The target is the bacterial small ribosomal subunit protein uS11.

Target sequence: MARKKNTKRKVKKNVPLGIAHIHTTFNNTIVTITDLNGNAVTWSSAGALGFKGSRKSTPFAAQLAAEAVAKAAMEHGMVKVETFITGPGPGREAAIRSLQAAGLEITAIKDVTAVPHNGCRPPKPPRG

Starting nanobody, numbered sequentially along the chain: EVQLVESGGGLVQAGGSLRLSCVASGIISSLNFMAWYRQPPGNERDWVATIIGEEKDYADSVKGRFTVSRDNAKNTLYLQMNSLEPEDTATYYCWDETRHIWGQGTLVTVSS

A model of the two together, with the target as the first chain:
């Protein structure tokens, strides 16, 4: 009966413009790419890639996380991203460079680490 | 437009449990990078828990007692709160990190 799904099917749209969210914590780097409406397209983190302890906050881990998400986003047709960065450290520059190296054009870079009170702190890392 | 609505708060005795829900409405493909915060009376909003993908992280004060989870089929984020203490009294908010939106909050009062 419902074999015709071209109007009700979840459509994978070509979204040439998106937002890359680079979020660093003491023990992790998280890269998420969304469309302009904030819907997540792809994400990765150093923890999800199997890095442990202090290695999760290294530029190398950040590079790999950003590379993975950039490649996945480009499979959805993404070409350009505006980049939001939360948190300091060498991982943030490595992530940005990896997005570019994978083929995404970065149209702007915004450091949102000092966002007004209700969102200015990153989640606390696990203690352990 | 995406909106977040928390529910499940109420009055509970110390040692009790509550499960909070945060339902997302609007255009939602997934609740990927979400968090719970709480604001005790007269204090600033404090981080409680974060979930991204399958990774979960907790504030030290709630670790072992609270569990964050997600049901993407229902566009709902959950916070299971066990072994509640009077210091857990607060308004609890869900937060969508990638969309930068807050819910309206749900009040939890823990009496001794």
């Amino acid at each position: 009966m419902a074999r015709k799904k071209n109007t009700k099917r979840k459509v994978k749209k070509n979204v040439p413009l998106g937002i890359a969210h680079i979020h660093t914590t003491f023990n992790n780097t998280i890269v998420t790419i969304t469309d302009l409406n904030g819907n997540a397209v792809t994400w990765s983190s150093a923890g999800a890639l199997g890095f442990k302890g202090s290695r999760k906050s290294t530029p190398f881990a950040a590079q790999l996380a950003a590379e993975a998400v950039a490649k996945a986003a480009m499979e959805h047709g993404m070409v350009k991203v505006e980049t939001f960065i939360t948190g300091p450290g060498p991982g943030r520059e490595a992530a940005i460079r990896s997005l570019q190296a994978a083929g995404l054009e970065i149209t702007a870079i915004k450091d949102v680490t000092a966002v007004p009170h209700n969102g200015c702190r990153p989640p606390k890392p696990p203690r352990g | 437009e995406v909106q977040l609505v928390e529910s499940g708060g109420g009055l509970v005795q110390a040692g009790g449990s509550l499960r909070l829900s945060c339902v997302a409405s609007g255009i939602i493909s997934s609740l990927n990078f979400m968090a719970w915060y709480r604001q005790p009376p007269g204090n600033e909003r404090d981080w409680v828990a974060t979930i991204i993908g399958e990774e979960k992280d907790y504030a030290d004060s709630v670790k072992g007692r609270f569990t964050v989870s997600r049901d993407n089929a229902k566009n709902t984020l959950y916070l299971q709160m066990n072994s509640l203490e009077p210091e857990d009294t607060a308004t609890y908010y869900c937060w969508d990190e990638t969309r930068h939106i807050w819910g309206q909050g749900t009040l939890v009062t823990v009496s001794s």

Every structure here is modelled, and every binding outcome is a prediction drawn from such models rather than a measurement.

The first step makes two changes in the nanobody's CDR1 loop, Ser29Ile and Phe33Trp. The starting design has no reliable placement on the target, so neither old residue has an assignable partner. Predicted affinity is lower. The variant cannot be placed either, leaving no contacts to explain the loss, and the starting design remains the current lead.

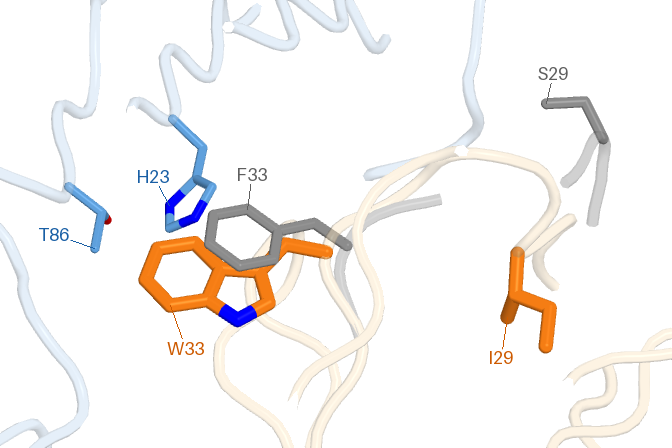
Phe33Trp and Ser29Ile with target His23 and Thr86, the old binder laid onto the new pose; old side chains are gray, new ones orange and target residues blue. Here and below, any dashes link polar atoms that lie close in one sampled model; the description keeps to bonds found in a majority of the models.

Next come Asp57Glu in CDR2 and His100Phe in CDR3, again at positions without established contacts. The modelled interface improves, and this variant becomes the current lead. It has a defined pose: binder Glu57 lies against target Thr25 and hydrogen-bonds to it, while binder Phe100 rests on target His21 and Phe84. Glutamate's longer reach and phenylalanine's nonpolar ring may both help, but their effects cannot be separated.

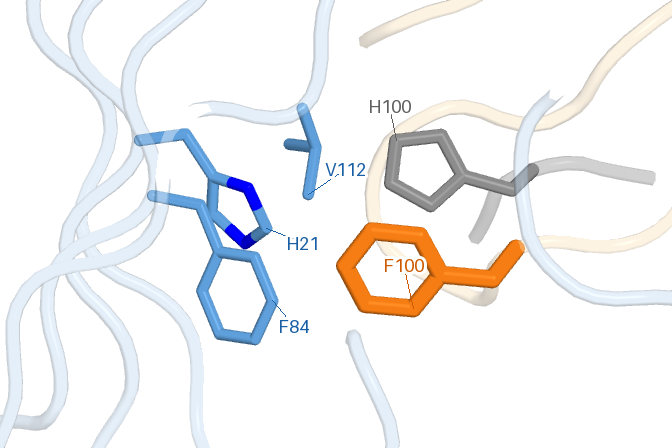
His100Phe with target His21, Phe84 and Val112.

Phe33Pro and Glu55Phe replace a ring that contacts target His23 and a carboxylate that hydrogen-bonds to target Asn28 and Ser45. The modelled interaction gets weaker, and the pair is dropped. The pose becomes uncertain. Phenylalanine cannot reproduce glutamate's hydrogen bonds, and proline may distort CDR1, so either could be responsible.

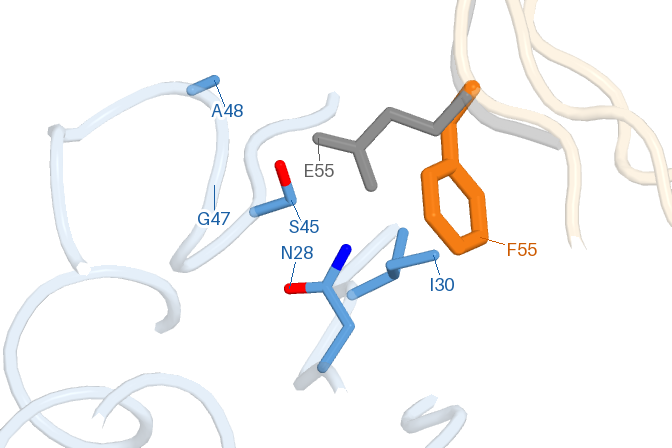
Glu55Phe laid onto the earlier pose, with target Asn28, Ile30, Ser45, Gly47 and Ala48.

In CDR3, Glu97Leu is paired with Arg99His. The glutamate hydrogen-bonds to target Thr86; the arginine lies against target Gly38 and hydrogen-bonds to Asn39. Predicted affinity is much lower, so neither change is kept. No dependable pose remains, plausibly because leucine lacks a polar group and histidine lacks arginine's reach.

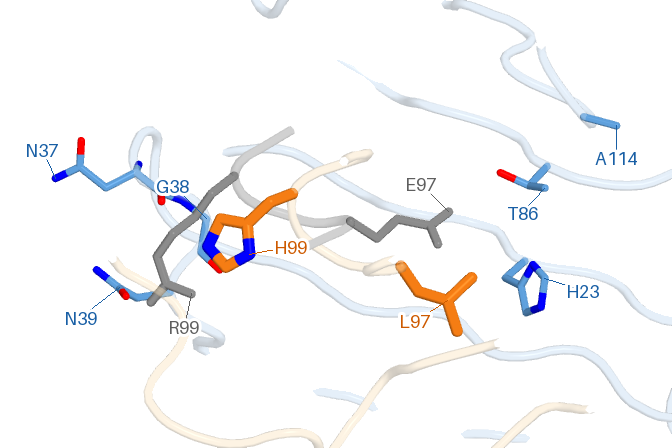
Arg99His and Glu97Leu with target His23, Gly38, Asn39 and Thr86.

Ile28Leu alters a CDR1 residue that has no consistent contact with the target. Predicted affinity is about the same, and the current lead keeps Ile28. Although the pose shifts, leucine finds no steady partner either, which fits a conservative exchange outside the interface.

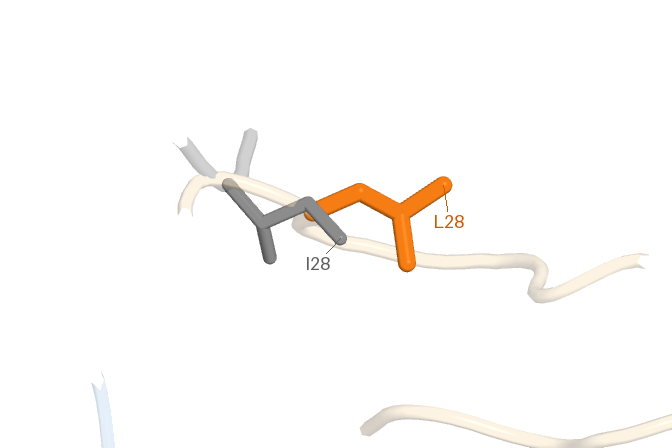
Ile28Leu, with no target residue close enough to be drawn.

The next step combines Glu54Trp and Glu57Asn in CDR2. Binder Glu54 only grazes target Trp43, whereas Glu57 has its hydrogen bond and packing with target Thr25. The modelled interface deteriorates, and both glutamates stay. The variant has no trustworthy placement; asparagine may be too short at 57, or tryptophan too bulky at 54.

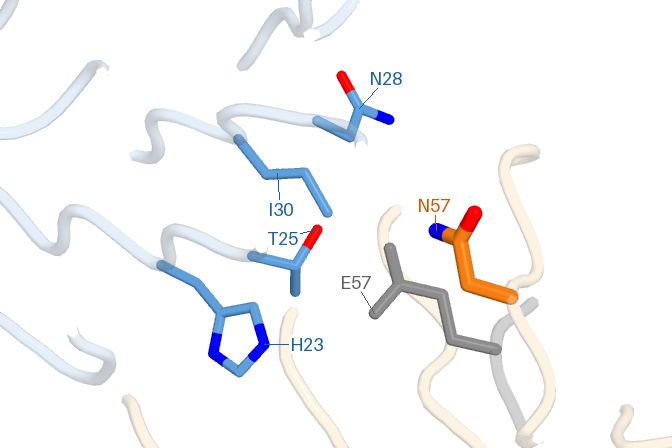
Glu57Asn with target His23, Thr25, Asn28 and Ile30.

Thr50Val and Glu55Pro also fall in CDR2. The threonine has no regular partner, while the glutamate hydrogen-bonds to target Asn28 and Ser45. This pair lowers predicted affinity and is discarded. As with the earlier replacement of Glu55, the pose is unresolved. That suggests its hydrogen bonds matter, although both steps carry a second change.

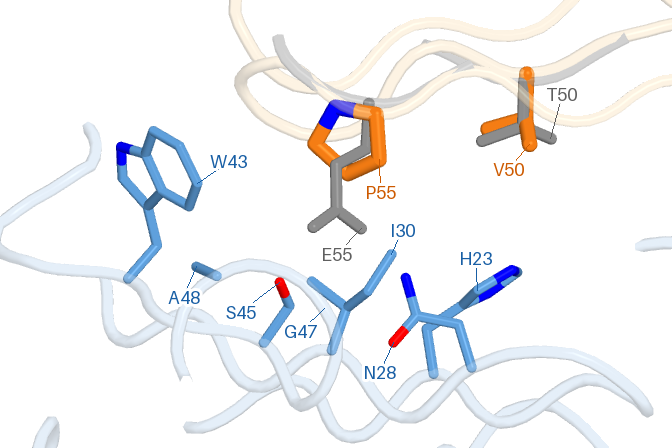
Glu55Pro and Thr50Val laid onto the earlier pose, with target His23, Asn28, Trp43 and Ser45.

Thr98Ser and Phe100Pro follow in CDR3. Binder Thr98 touches target His21 and Thr34 and hydrogen-bonds to the Gly38 backbone; binder Phe100 sits on target His21 and Phe84. The modelled interaction gets weaker, leaving the current lead in place. New contacts cannot be assigned, but both replacements offer less packing surface, and proline also constrains the loop.

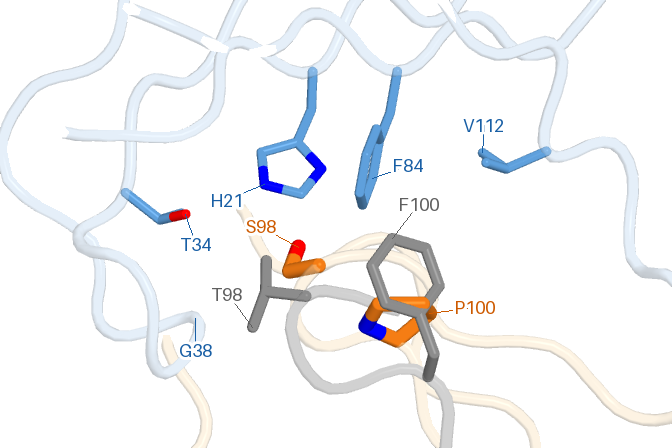
Thr98Ser and Phe100Pro with target His21, Thr34, Gly38 and Phe84.

Asn32Tyr changes a CDR1 residue lying against target Ala40, and Phe100Met accompanies it at the contact with target His21 and Phe84. Predicted affinity is lower, and neither change carries forward. The pose is again uncertain. Flexible methionine may match the target's rings less well than phenylalanine does, though the larger tyrosine could also interfere.

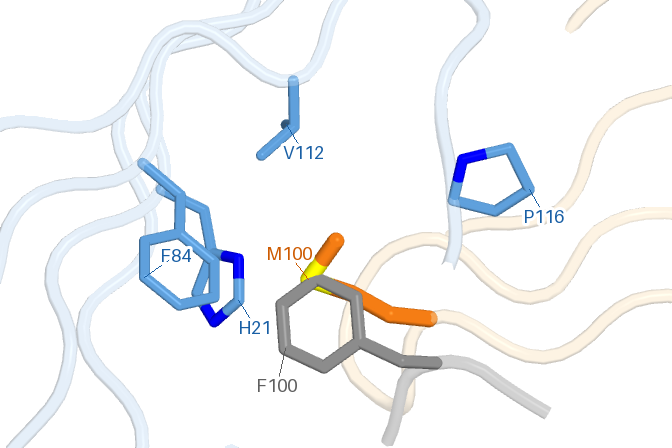
Phe100Met with target His21, Phe84, Val112 and Pro116.

Phe33Leu and Thr98Asn are tried together. The old ring contacts target His23, and the threonine meets target His21, Thr34 and the Gly38 backbone. The modelled interaction gets much stronger, making this the current lead.

In a shifted pose, binder Leu33 reaches both His23 and Ile30 of the target, while binder Asn98 retains only the contact with target Thr34. Binder Leu31 takes over target Ala40 from binder Asn32, framework Trp47 settles on target Thr25, and binder Thr50 hydrogen-bonds to target His23. Binder Arg99 releases target Gly38 and Asn39. The gain probably reflects this broad reseating, for which neither change alone can be credited.

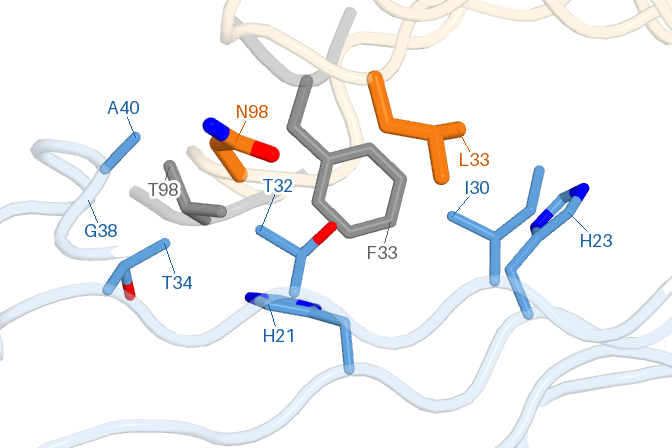
Thr98Asn and Phe33Leu with target His21, His23, Ile30 and Thr34.

Phe100Ile replaces a binder ring that now lies among target Ile19, His21, Phe84 and His117. The modelled interface deteriorates sharply, and Phe100 is retained. The variant cannot be placed with confidence. Since isoleucine is also nonpolar, this single change suggests that the site needs the size or flat shape of a ring as well as hydrophobicity.

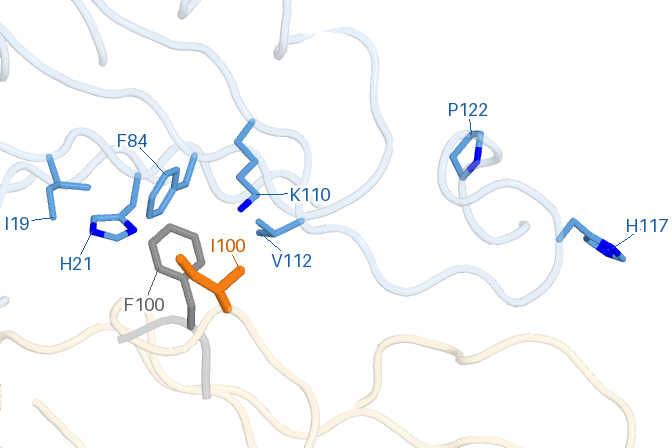
Phe100Ile with target Ile19, His21, Phe84 and His117.

Leu33Asn and Phe100Ser exchange the leucine on target His23 and Ile30, and the ring in the target's Phe84 patch, for polar residues. Predicted affinity is far lower, and the pair is rejected. Binder Asn33 merely brushes target His23 and Thr32, and binder Ser100 scarcely reaches target Val112. The pose moves, giving binder Ile52, Glu97 and Asn98 new packing but undoing the recent gains at Leu31, Trp47 and Thr50. Poorer coverage of nonpolar surface is a likely cause.

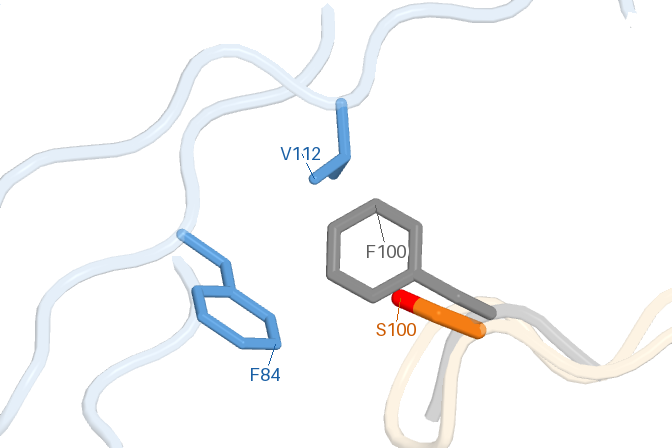
Phe100Ser with target Phe84 and Val112, the old binder laid onto the new pose.

With Phe100Gly, the side chain contacting target Ile19, His21, Phe84 and His117 is removed. The modelled interaction gets much weaker, so the current lead stands. Glycine makes no lasting contact. In the altered pose binder Arg99 regains target Asn39, but binder Leu31, Thr50 and Glu55 each lose a contact, suggesting that the ring also helps position the other loops.

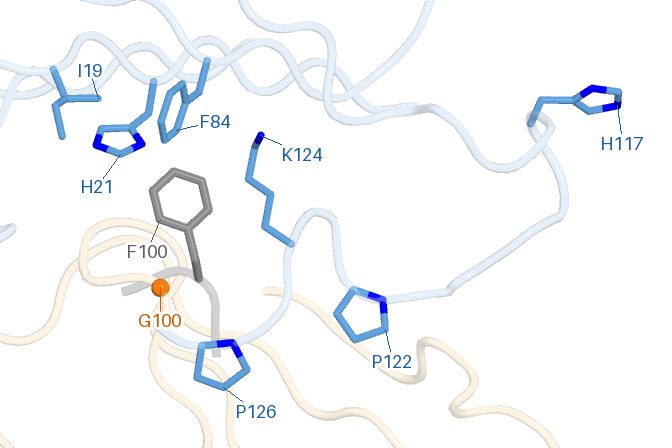
Phe100Gly with target Ile19, His21, Phe84 and His117.

Gly53Ala adds a methyl group where CDR2 skims target Trp43, and Asn98Gly removes a side chain resting on target Thr34. Together they lower predicted affinity and are set aside. Binder Ala53 now packs against target Trp43, as does binder Leu31 after leaving target Ala40, and binder Asn32 hydrogen-bonds to the target backbone at Gly38 and Ala40. Binder Gly98, however, makes only glancing contacts. Lost packing or added flexibility in CDR3 may outweigh the gains, but the contacts do not settle this.

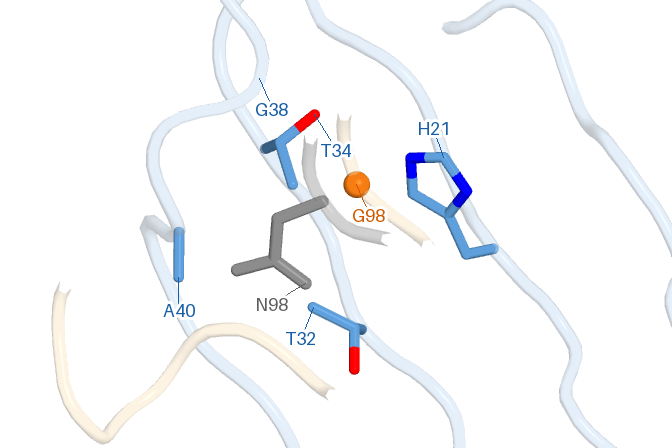
Asn98Gly with target His21, Thr34 and Gly38.

Ile52Phe and Gly53Met enlarge neighbouring CDR2 residues. The isoleucine lies on target Ile30 and Trp43, and the glycine just reaches that same tryptophan. The modelled interface deteriorates, and neither change is adopted. Binder Phe52 keeps the same partners and Met53 meets target Trp43, but the pose shifts. Binder Glu55 loses its packing with target Trp43 and Gly47, and binder Glu57 trades a hydrogen bond to target Asn28 for bonds to Thr25 and Asn27. The extra bulk may displace the rest of the loop.

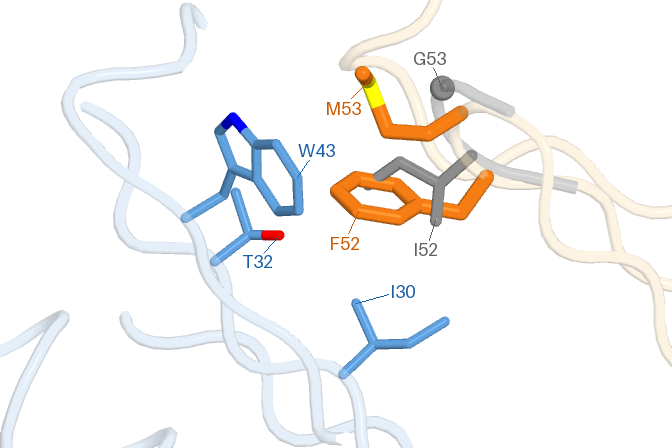
Ile52Phe and Gly53Met with target Ile30, Thr32 and Trp43.

Glu97Leu is now made alone. In the current lead, this glutamate lies against target His21 and His23 and hydrogen-bonds to the latter. Predicted affinity is much lower, and Glu97 stays. The variant has no reliable pose, probably because leucine cannot replace the carboxylate as a polar partner for the histidine.

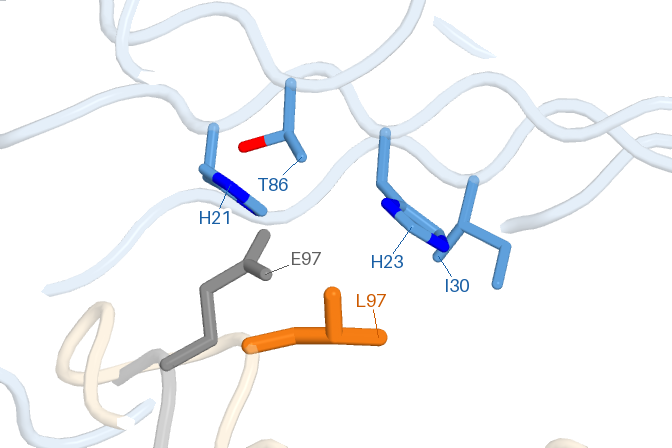
Glu97Leu with target His21, His23, Ile30 and Thr86.

Leu31Ser puts a small polar residue in place of the CDR1 leucine that rests on target Ala40. The modelled interaction gets stronger, and the variant becomes the current lead. The pose adjusts, with binder Ser31 only lightly touching target Thr32, Ala40 and Trp43. These contacts do not explain the gain, though a smaller side chain may let its neighbours seat better.

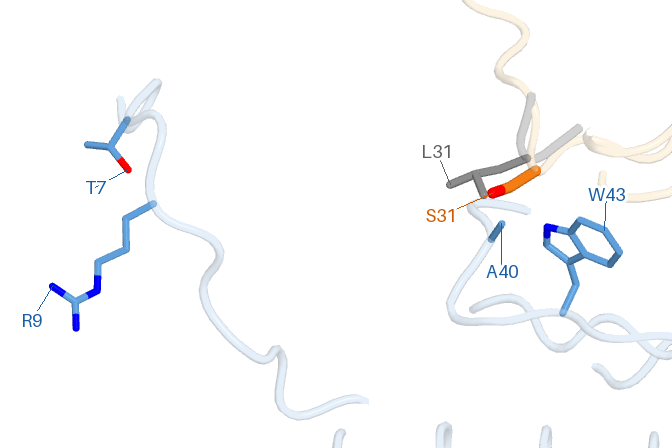
Leu31Ser with target Thr7, Arg9, Ala40 and Trp43.

The best design overall carries Leu31Ser, Phe33Leu, Asp57Glu, Thr98Asn and His100Phe. Its predicted affinity is far higher than that of the starting nanobody, and its interface is modelled with confidence.

Final sequence: EVQLVESGGGLVQAGGSLRLSCVASGIISSSNLMAWYRQPPGNERDWVATIIGEEKEYADSVKGRFTVSRDNAKNTLYLQMNSLEPEDTATYYCWDENRFIWGQGTLVTVSS

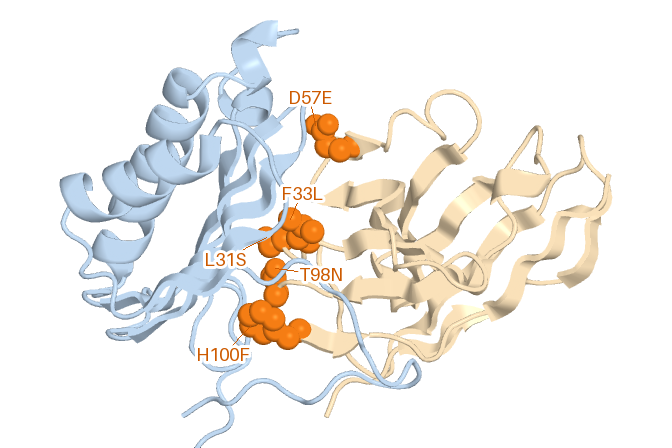
The whole final complex, with the target pale blue, the binder pale orange and side chains that differ from the start as orange spheres.

Against this target, the predictions favor a CDR3 with an aromatic ring at 100, covering target Ile19, His21 and Phe84, and a glutamate at 97, lying on target His21 and hydrogen-bonding to His23. Single changes support both choices, as well as a small serine at 31. Leucine at 33, on target His23 and Ile30, and asparagine at 98, on target Thr34, are favored as a pair.

In CDR2, where the evidence comes from combined changes, the models favor glutamates at 55 and 57. Binder Glu55 hydrogen-bonds to target Asn28, Ser45 and the Ala48 backbone, while binder Glu57 hydrogen-bonds to target Asn28 and forms a salt bridge with target Lys56. Binder Thr50 supplies a hydrogen bond to target His23, and binder Ile52 covers target Ile30 and Trp43. The framework contributes too, with Trp47 on target Thr25 and Trp102 on target Pro116 and Pro122.

The predictions argue most clearly against small or aliphatic residues at binder position 100 and leucine at 97. More tentatively, they disfavor added bulk at 52 and 53, and proline or glycine in place of loop side chains that touch the target.